# Fitting an antibody to the charged surface of a YjcQ family protein

This site on a YjcQ family protein from Lentibacillus poses a problem of mixed charge. An arginine-rich stretch near the N-terminus lies beside a helix carrying several carboxylates. Burying either kind of group strips away its water, so a binder has to supply polar partners for both within a small area.

The target sequence is: MGFSRRKLRYSIIKEFDKGERPTHETFGVNQEDYVKFLRELQDDGYITGITFTKTSLLGRPRPTPLGEKYVDENSPLARSYRTAKELRDWIRL

The starting antibody Fv is: VH: EVQLVESGGGLVKPGGSLRLSCAASGYTFTYGRNHWVRQAPGKGLEWIGYIHLYSGSIHYNEKFKTRFTISVDKAKNSAYLQMNSLRAEDTAVYYCTRGERPGYYLVYWGQGTLVTVSS VL: DIQMTQSPSSLSASVGDRVTITCRASEDLELVLAWYQQKPGKVPKLLIYDASNLQTGVPSRFSGTGSGTDYTLTISSLQPEDVATYFCQQYDSDPDTFGQGTKLEIK

The predicted pose of the binder on its target:
């Protein structure tokens, strides 16, 4: 099952900016894909504050300036979501 | 200055295996994504997958996931594509490509290596 | 998978003509699209990324526009060296997918 990289990136950064601790279930993606995507987001410079262990994600994730810029540039495309299902449907292809 | 050179292509019979190599120069395999893309003779481009060099995560087009394996050897500044159970439809020029961090679009292309799968 | 459909499949034009090539995605991409040029016997070369950004070293006669599912590559004044096949690519979702190509010839 595919997902939009653009929409998932926006949603993750937005949740971290709000101080939330989402999981793969929040976005409707499998855990392996979610962890891979988070690693890439941090290494690409969109987010910071995660330590990846074999069994867990530690630390306090938050946007970088690049992540904040990305959210600002993509805000006109995203409307607030009322339910978790609406968010998952938007991300899913 | 950035160069990617593929090698290891050749003629192989159906069911066979080949290992393609991609040697990089003018650039160290530390950041960004290294992709494999193929082009059948006279046809379009087909994405095989990428490795995210810093994290080591690998993403495959599901079409190839069971038969093809992407890997990297950072010490040799090289990427590899192991292809197993080859079929006639795998006949193509195989390209090693690279984008710029953090992008996914493909900036640097090697010259390609031809794989021919024929009885 | 996101399907990419290019049109036309081929075209002939004269030196100096304005040429347009279109690419339609099966899903909304919102600018997550690139254009490539492949001259005969050569490897692909990136022209445009993120729908409208000109890659370094690409002549300014090339431009990209579009939004949503519909994107256009324009060559403002066709030159002899522009004989090539042109491909669009979406990179918003795995697997990355390419259009089938548009072969451009000179009359």
């Amino acid at each position: 099952m595919g997902f939009s990289r653009r929409k998932l990136r926006y949603s993750i950064i937005k949740e971290f900016d709000k101080g939330e601790r989402p999981t793969h279930e929040t976005f409707g993606v499998n855990q392996e894909d979610y962890v891979k995507f988070l690693r890439e987001l941090q290494d690409d410079g969109y987010i910071t504050g995660i330590t990846f262990t074999k069994t867990s994600l530690l630390g306090r994730p938050r946007p970088t300036p690049l992540g904040e810029k990305y959210v600002d540039e993509n805000s006109p495309l995203a409307r607030s979501y009322r339910t978790a299902k609406e968010l998952r449907d938007w991300i899913r292809l | 200055e950035v160069q990617l050179v593929e090698s290891g292509g050749g003629l192989v019979k159906p069911g066979g295996s080949l290992r393609l190599s991609c040697a990089a120069s003018g650039y160290t395999f530390t950041y960004g994504r290294n992709h494999w893309v193929r082009q059948a003779p006279g046809k379009g481009l087909e994405w095989i997958g990428y490795i995210h060099l810093y994290s080591g995560s690998i993403h495959y087009n599901e079409k190839f996931k069971t038969r093809f394996t992407i890997s990297v050897d950072k010490a040799k500044n090289s990427a590899y594509l192991q292809m197993n159970s080859l079929r006639a439809e795998d006949t193509a020029v195989y390209y090693c490509t690279r984008g710029e961090r953090p992008g996914y679009y493909l900036v640097y292309w090697g010259q390609g290596t031809l794989v021919t799968v024929s009885s | 998978d996101i399907q990419m459909t290019q049109s036309p499949s081929s075209l002939s034009a004269s030196v100096g003509d304005r040429v347009t090539i279109t690419c339609r995605a099966s899903e909304d991409l919102e600018l997550v699209l690139a254009w490539y040029q492949q001259k005969p016997g050569k490897v692909p070369k990136l022209l445009i990324y993120d729908a409208s950004n000109l890659q370094t070293g690409v002549p300014s006669r090339f431009s990209g526009t579009g939004s949503g599912t519909d994107y256009t590559l324009t060559i403002s004044s066709l030159q002899p060296e522009d004989v090539a096949t042109y491909f669009c690519q979406q990179y918003d979702s795995d697997p990355d997918t390419f259009g089938q190509g548009t072969k451009l010839e000179i009359k």

All structures and binding outcomes here come from computation, and none has been measured. Numbering runs sequentially along each chain. Each mutant is made from the incumbent, the best design so far, and compared with it.

## The light chain and the target's N-terminal stretch

The interface of light E30V is predicted to be worse than that of the starting design. Light Glu30, in CDR-L1, rests against target Arg6 and Leu77. The mutant cannot be placed reliably, so its contacts are unknown, but a short, neutral valine plausibly gives up both reach and attraction to this basic region.

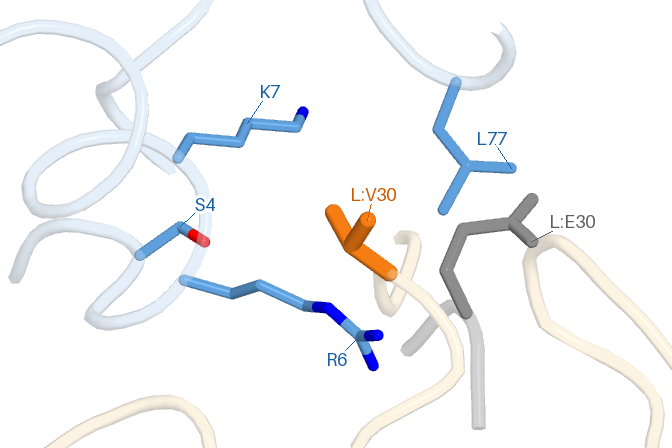
Light E30V is shown with the old side chain in gray, the new one in orange, and target Ser4, Arg6, Lys7 and Leu77 in blue. In every panel, a dashed line is a polar contact in that particular model; some don't hold up in repeat predictions, and the text doesn't count them.

Bearing heavy I58Y + light D92S, the binder is predicted to bind far less strongly. Heavy Ile58 hydrogen-bonds to target Lys36 through its backbone. Light Asp92, in CDR-L3, bonds to target Ser4 and the backbone of Arg5 and Arg6. A carboxylate suits the start of a helix, where backbone NH groups lack partners, and serine may be a poor substitute. No dependable pose emerges, and the two changes cannot be separated.

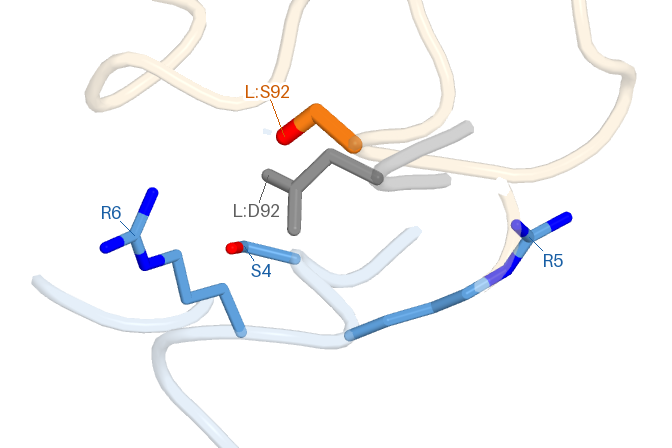
Light D92S appears with target Ser4, Arg5 and Arg6.

With light D92P + S93Y, modelled binding drops sharply. Proline has neither the carboxylate nor the backbone NH of light Asp92. Tyrosine puts a large ring where light Ser93 bonds to the backbone of target Phe3 and touches target Leu93. Either could spoil the loop's close approach, although the mutant's position is uncertain.

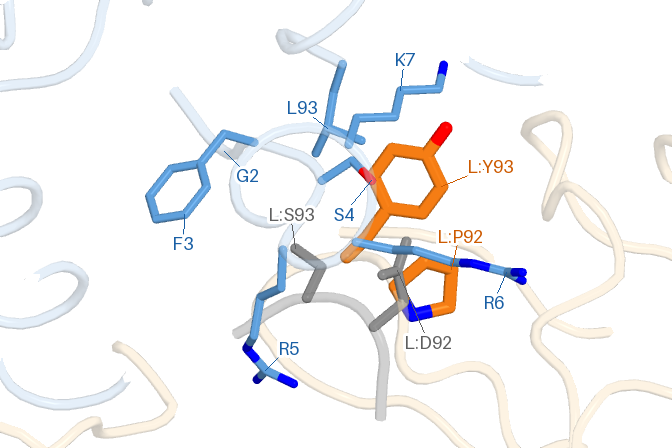
Light D92P + S93Y is drawn with target Gly2 through Lys7 and target Leu93.

## The acidic helix and the neighbouring basic patch

Given heavy S55M, the binder is expected to bind less readily. Heavy Ser55, in CDR-H2, lies against target Arg39. Methionine may be too long or too nonpolar for this charged spot, but there is no trustworthy pose to check that against.

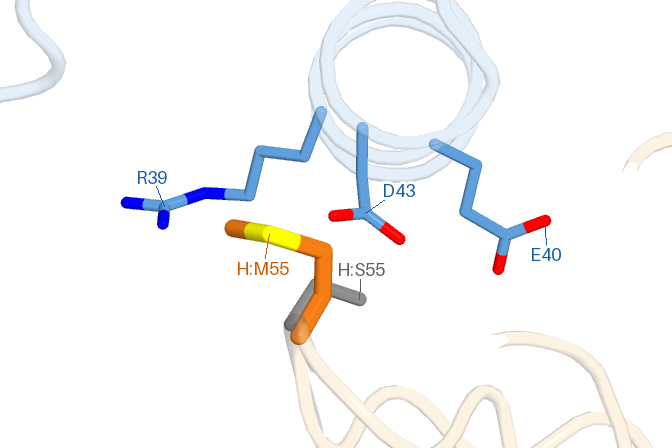
Heavy S55M is shown beside target Arg39, Glu40 and Asp43.

For heavy Y50H + light V32Y, the computed interface is far worse than the incumbent's. Heavy Tyr50 presses on target Glu40 and hydrogen-bonds to it, while light Val32 touches target Arg6. Histidine may fall short of the glutamate, and tyrosine may crowd the arginine. Without a settled structure, both remain guesses.

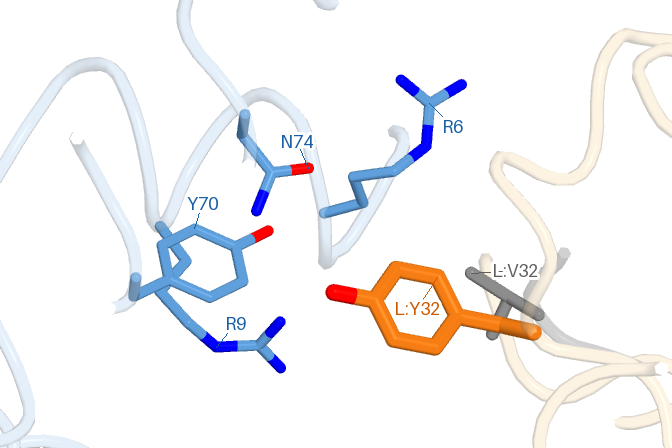
Light V32Y is laid onto the earlier design's pose, with target Arg6, Arg9, Tyr70 and Asn74.

Carrying light E30D + D92H, the binder is predicted to bind much less strongly. The first change keeps the charge near target Arg6 but shortens its reach. The second puts a mostly neutral ring in place of the carboxylate at the start of the target helix. The new contacts cannot be assigned, and either change could contribute.

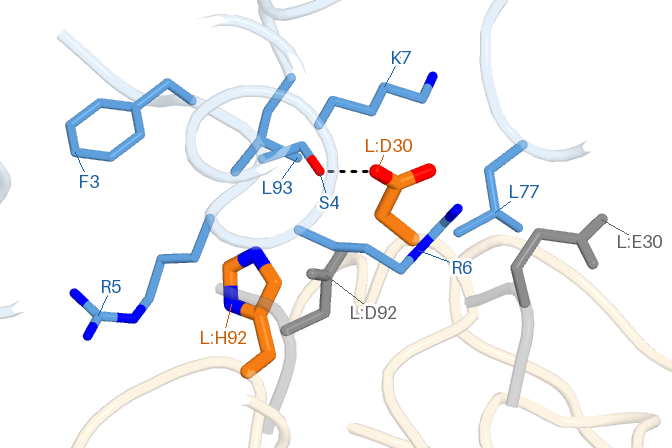
Light E30D + D92H appears with target Phe3 through Lys7, Leu77 and Leu93.

With heavy S57T, binding rises in the model. Heavy Ser57 touches target Lys36 and hydrogen-bonds to Glu40. Threonine keeps both interactions and also meets target Arg39. Its extra methyl group probably improves packing against these long side chains while the hydroxyl still serves the carboxylate. This mutant becomes the incumbent.

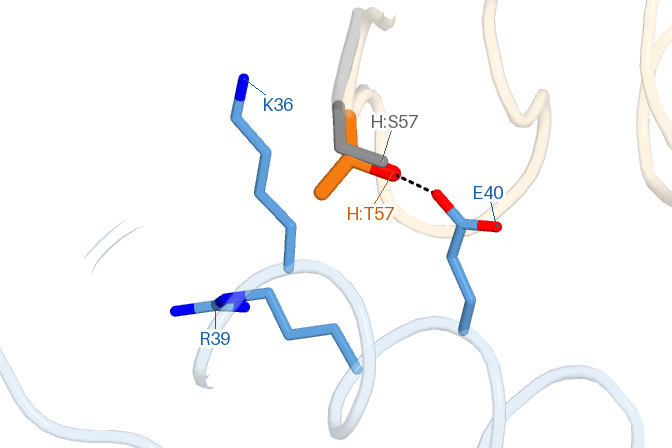
Heavy S57T is shown with target Lys36, Arg39 and Glu40.

Given heavy Y50D + S55K, the binder is expected to bind far less readily. Aspartate replaces a hydrogen-bond donor to target Glu40 with a like charge. Heavy Ser55 only grazes target Arg39, Glu40 and Asp43 in the incumbent, so a lysine there would face both acids and an arginine. Repulsion or crowding is plausible, though no reliable pose distinguishes them.

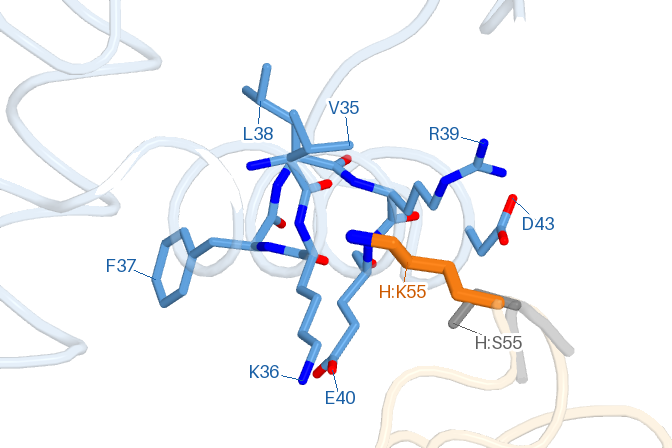
Heavy S55K is superimposed on the earlier design's pose, beside target Val35 through Glu40 and Asp43.

The predicted interface of heavy H52K + light L29D is far worse than the incumbent's. Heavy His52 lies on target Glu40 and hydrogen-bonds to Asp44, and a flexible lysine may not reproduce that fit despite its attractive charge. Light Leu29 hardly reaches target Arg6, but a leucine there often supports CDR-L1 from within, which aspartate would do poorly. The binding geometry is unresolved, leaving both explanations open.

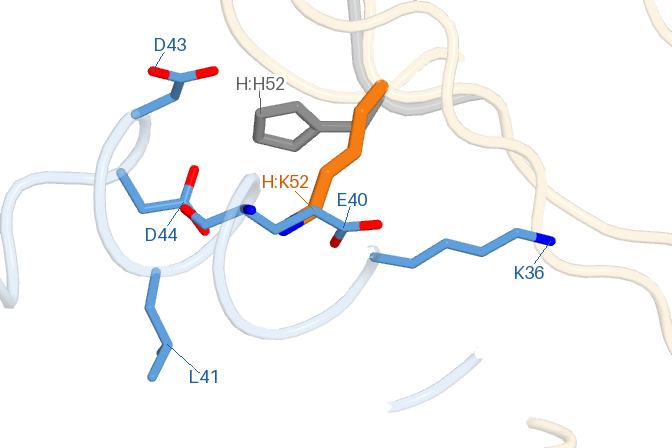
Heavy H52K is laid onto the earlier design's pose, with target Lys36, Glu40, Leu41, Asp43 and Asp44.

Bearing heavy R33F + light D92G, the binder is computed to bind far less strongly. Heavy Arg33, in CDR-H1, forms salt bridges with target Glu40 and Asp44, which phenylalanine cannot do. Glycine removes the light-chain carboxylate beside target Ser4. The mutant has no convincing placement, and the cost may come from either half of the site.

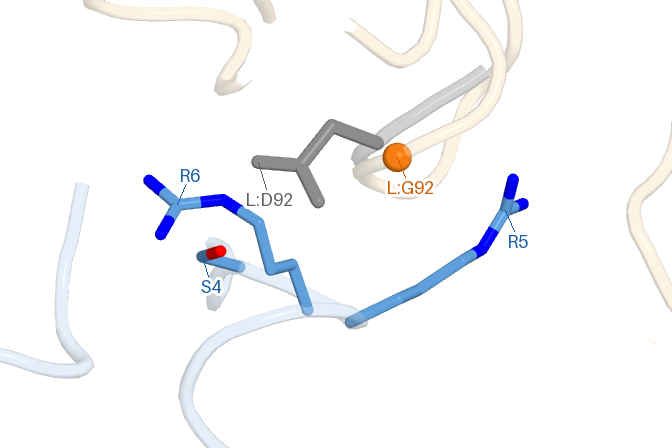
Light D92G is overlaid on the earlier design's pose, near target Ser4, Arg5 and Arg6.

With heavy T57V + light S93V, modelled binding drops. Heavy Val57 still fits against target Lys36, Arg39 and Glu40 but loses the hydrogen bond to Glu40. Light Val93 touches target Leu93 and gives up the bond to the Phe3 backbone. Elsewhere, heavy His59 leaves target Lys36, and light Asp94 loses its salt bridge to target Arg5. Taken together, nonpolar contact seems not to repay the loss of the hydroxyls.

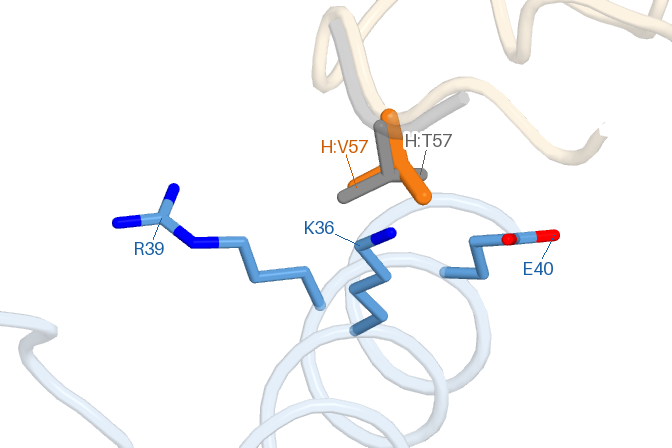
Heavy T57V is drawn with target Lys36, Arg39 and Glu40.

## The CDR3 loops and the target's arginines

For light D92H alone, the predicted interface is far worse than the incumbent's. This mutant isolates the position, showing that replacing light Asp92 can be enough for a large loss. Its contacts are unknown, but serine, proline, glycine and histidine all lack the negative charge. The likely lesson is that the site formed by target Ser4 and the backbone of Arg5 and Arg6 prefers a carboxylate.

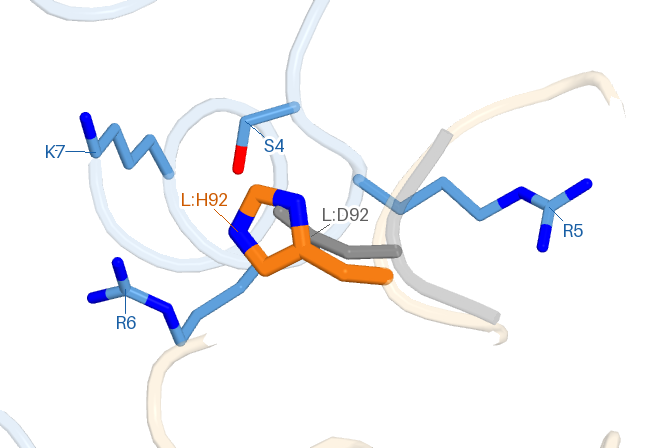
Light D92H is laid onto the earlier design's pose, with target Ser4, Arg5, Arg6 and Lys7.

Carrying heavy P102G + light V32D, the binder is predicted to bind more strongly. In CDR-H3, heavy Pro102 rests on target Asp44 and Tyr46, whereas glycine makes a backbone hydrogen bond to target Arg9. Light Asp32 keeps valine's contact with target Arg6 and adds a salt bridge.

The surroundings shift too. Heavy His52 now leans on target Asp44, and heavy Arg101 bonds to that residue's backbone. On the other hand, heavy Arg33 nears the like charge of target Arg9, while target Arg5 loses a backbone hydrogen bond with light Asp92 and its salt bridge with light Asp94. The gains apparently outweigh these costs, and both changes carry forward with shared credit.

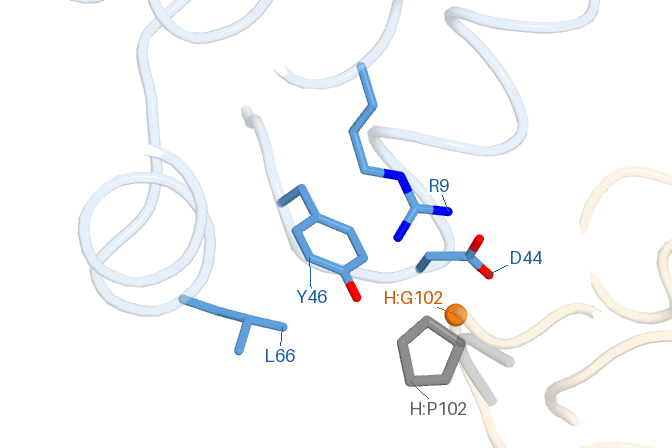
Heavy P102G appears with target Arg9, Asp44, Tyr46 and Leu66.

With heavy Y54P + light D94E, binding rises in the model. Light Asp94 only brushes target Met1 and Arg5, but glutamate, one methylene longer, lies along Arg5 and forms a salt bridge. Heavy Pro54 keeps tyrosine's contact with target Asp43, and heavy Ser55 settles against target Arg39 and Asp43. Heavy Arg101 loses its bonds to the backbone of target Asp43 and Asp44. Longer reach, a reshaped CDR-H2 or both may explain the gain, and the pair joins the incumbent.

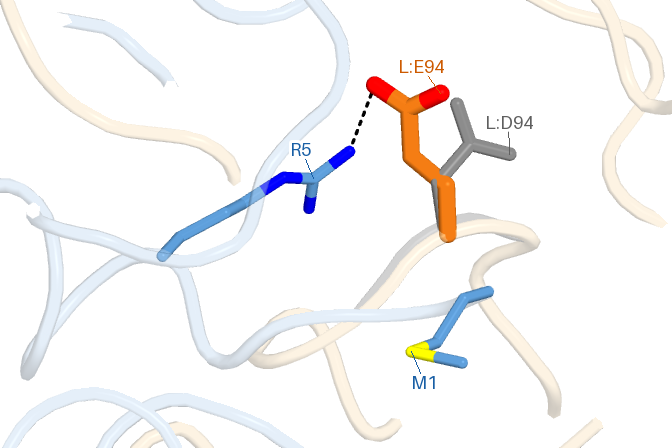
Light D94E is shown with target Met1 and Arg5.

Given heavy Y104E + light S93T, the binder is expected to bind far less readily. Heavy Glu104 keeps tyrosine's contact with target Arg5 and adds salt bridges to Arg5 and Arg9. Light Thr93 meets target Gly2 and Phe3 but lacks serine's bond to the Phe3 backbone and its contact with target Leu93. Although heavy His59 gains contact with target Phe37, heavy Tyr50 lets go of target Glu40 and heavy Gly102 loses its bond to target Arg9. The new salt bridges seem to come at the expense of the wider network.

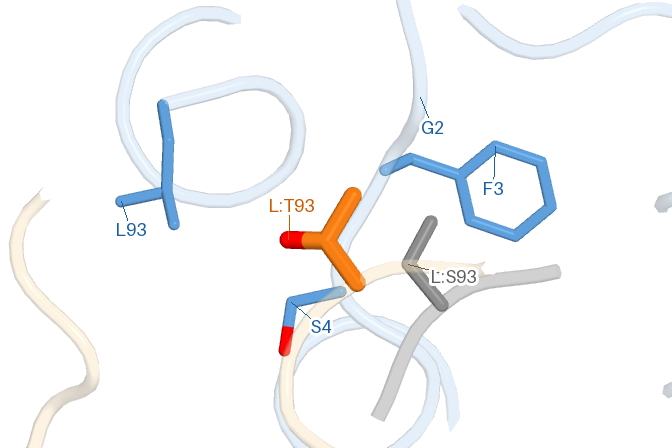
Light S93T is drawn with target Gly2, Phe3, Ser4 and Leu93.

The computed interface of heavy R101Q + light S93T is better than the incumbent's. Heavy Gln101 touches target Asp44, as arginine does, and also hydrogen-bonds to its backbone. Light Thr93 again trades target Leu93 for Gly2 and Phe3, but this time it keeps the bond to the Phe3 backbone. Both changes are retained. The same threonine thus accompanies opposite outcomes, which suggests that its partner change matters and leaves its own contribution unknown.

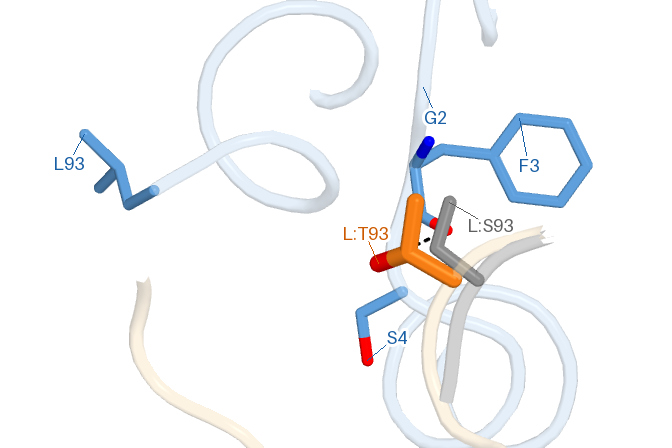
Light S93T appears in this mutant beside target Gly2, Phe3, Ser4 and Leu93.

Bearing heavy T57S + Y104L, the binder is predicted to bind far less strongly. Heavy Ser57 still touches target Lys36 and Glu40 but loses the Arg39 contact and the hydrogen bond to Glu40. Heavy Leu104 stays against target Arg5, though without an aromatic face to offer the arginine. Heavy Tyr50 and Ser55 also lose their packing with target Glu40 and Asp43, respectively. Reversing the earlier threonine gain probably contributes, and losing the ring may add to it. The incumbent stands.

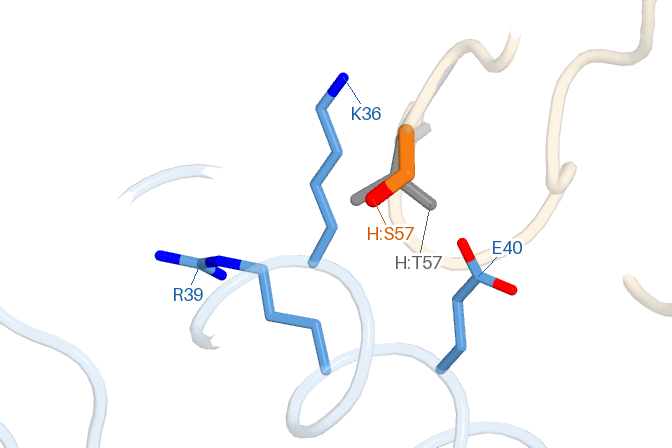
Heavy T57S is shown with target Lys36, Arg39 and Glu40.

## The whole interface

The best design combines heavy Y54P + S57T + R101Q + P102G with light V32D + S93T + D94E. It is predicted to be far better than the start, and its interface is modelled with confidence.

Its sequence is: VH: EVQLVESGGGLVKPGGSLRLSCAASGYTFTYGRNHWVRQAPGKGLEWIGYIHLPSGTIHYNEKFKTRFTISVDKAKNSAYLQMNSLRAEDTAVYYCTRGEQGGYYLVYWGQGTLVTVSS VL: DIQMTQSPSSLSASVGDRVTITCRASEDLELDLAWYQQKPGKVPKLLIYDASNLQTGVPSRFSGTGSGTDYTLTISSLQPEDVATYFCQQYDTEPDTFGQGTKLEIK

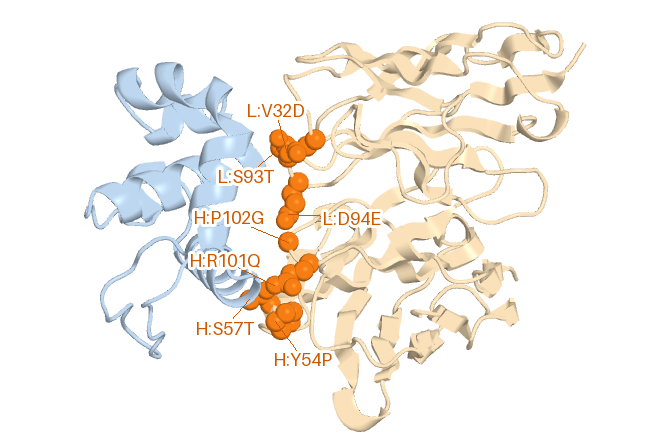
The final complex shows the target in pale blue and the binder in pale orange, with side chains that differ from the start as orange spheres.

At the acidic helix, the predictions favor a positive charge supported by hydrogen-bond donors. Heavy Arg33 bridges target Glu40 and Asp44, with heavy Tyr50, His52, Thr57 and His59 around it. Threonine at heavy 57 is the one gain isolated by a single change, and it offers both a hydroxyl and extra packing. A small serine is preferred at heavy 55. Heavy Pro54, Gln101 and Gly102 are each supported only as part of a pair.

At the basic stretch, the predictions favor carboxylates with suitable reach: light Asp92 at the start of the target helix, light Glu94 and Asp96 at target Arg5, light Asp32 and Asp50 at target Arg6, and light Glu30 at target Lys7. They also lean toward a small hydroxyl side chain at light 93 and tyrosine at heavy 104.

They argue most directly against replacing light Asp92, making light 30 nonpolar or lengthening heavy 55. The paired changes also caution against removing the donors around target Glu40 and Asp44, and against adding salt bridges at the cost of existing hydrogen bonds.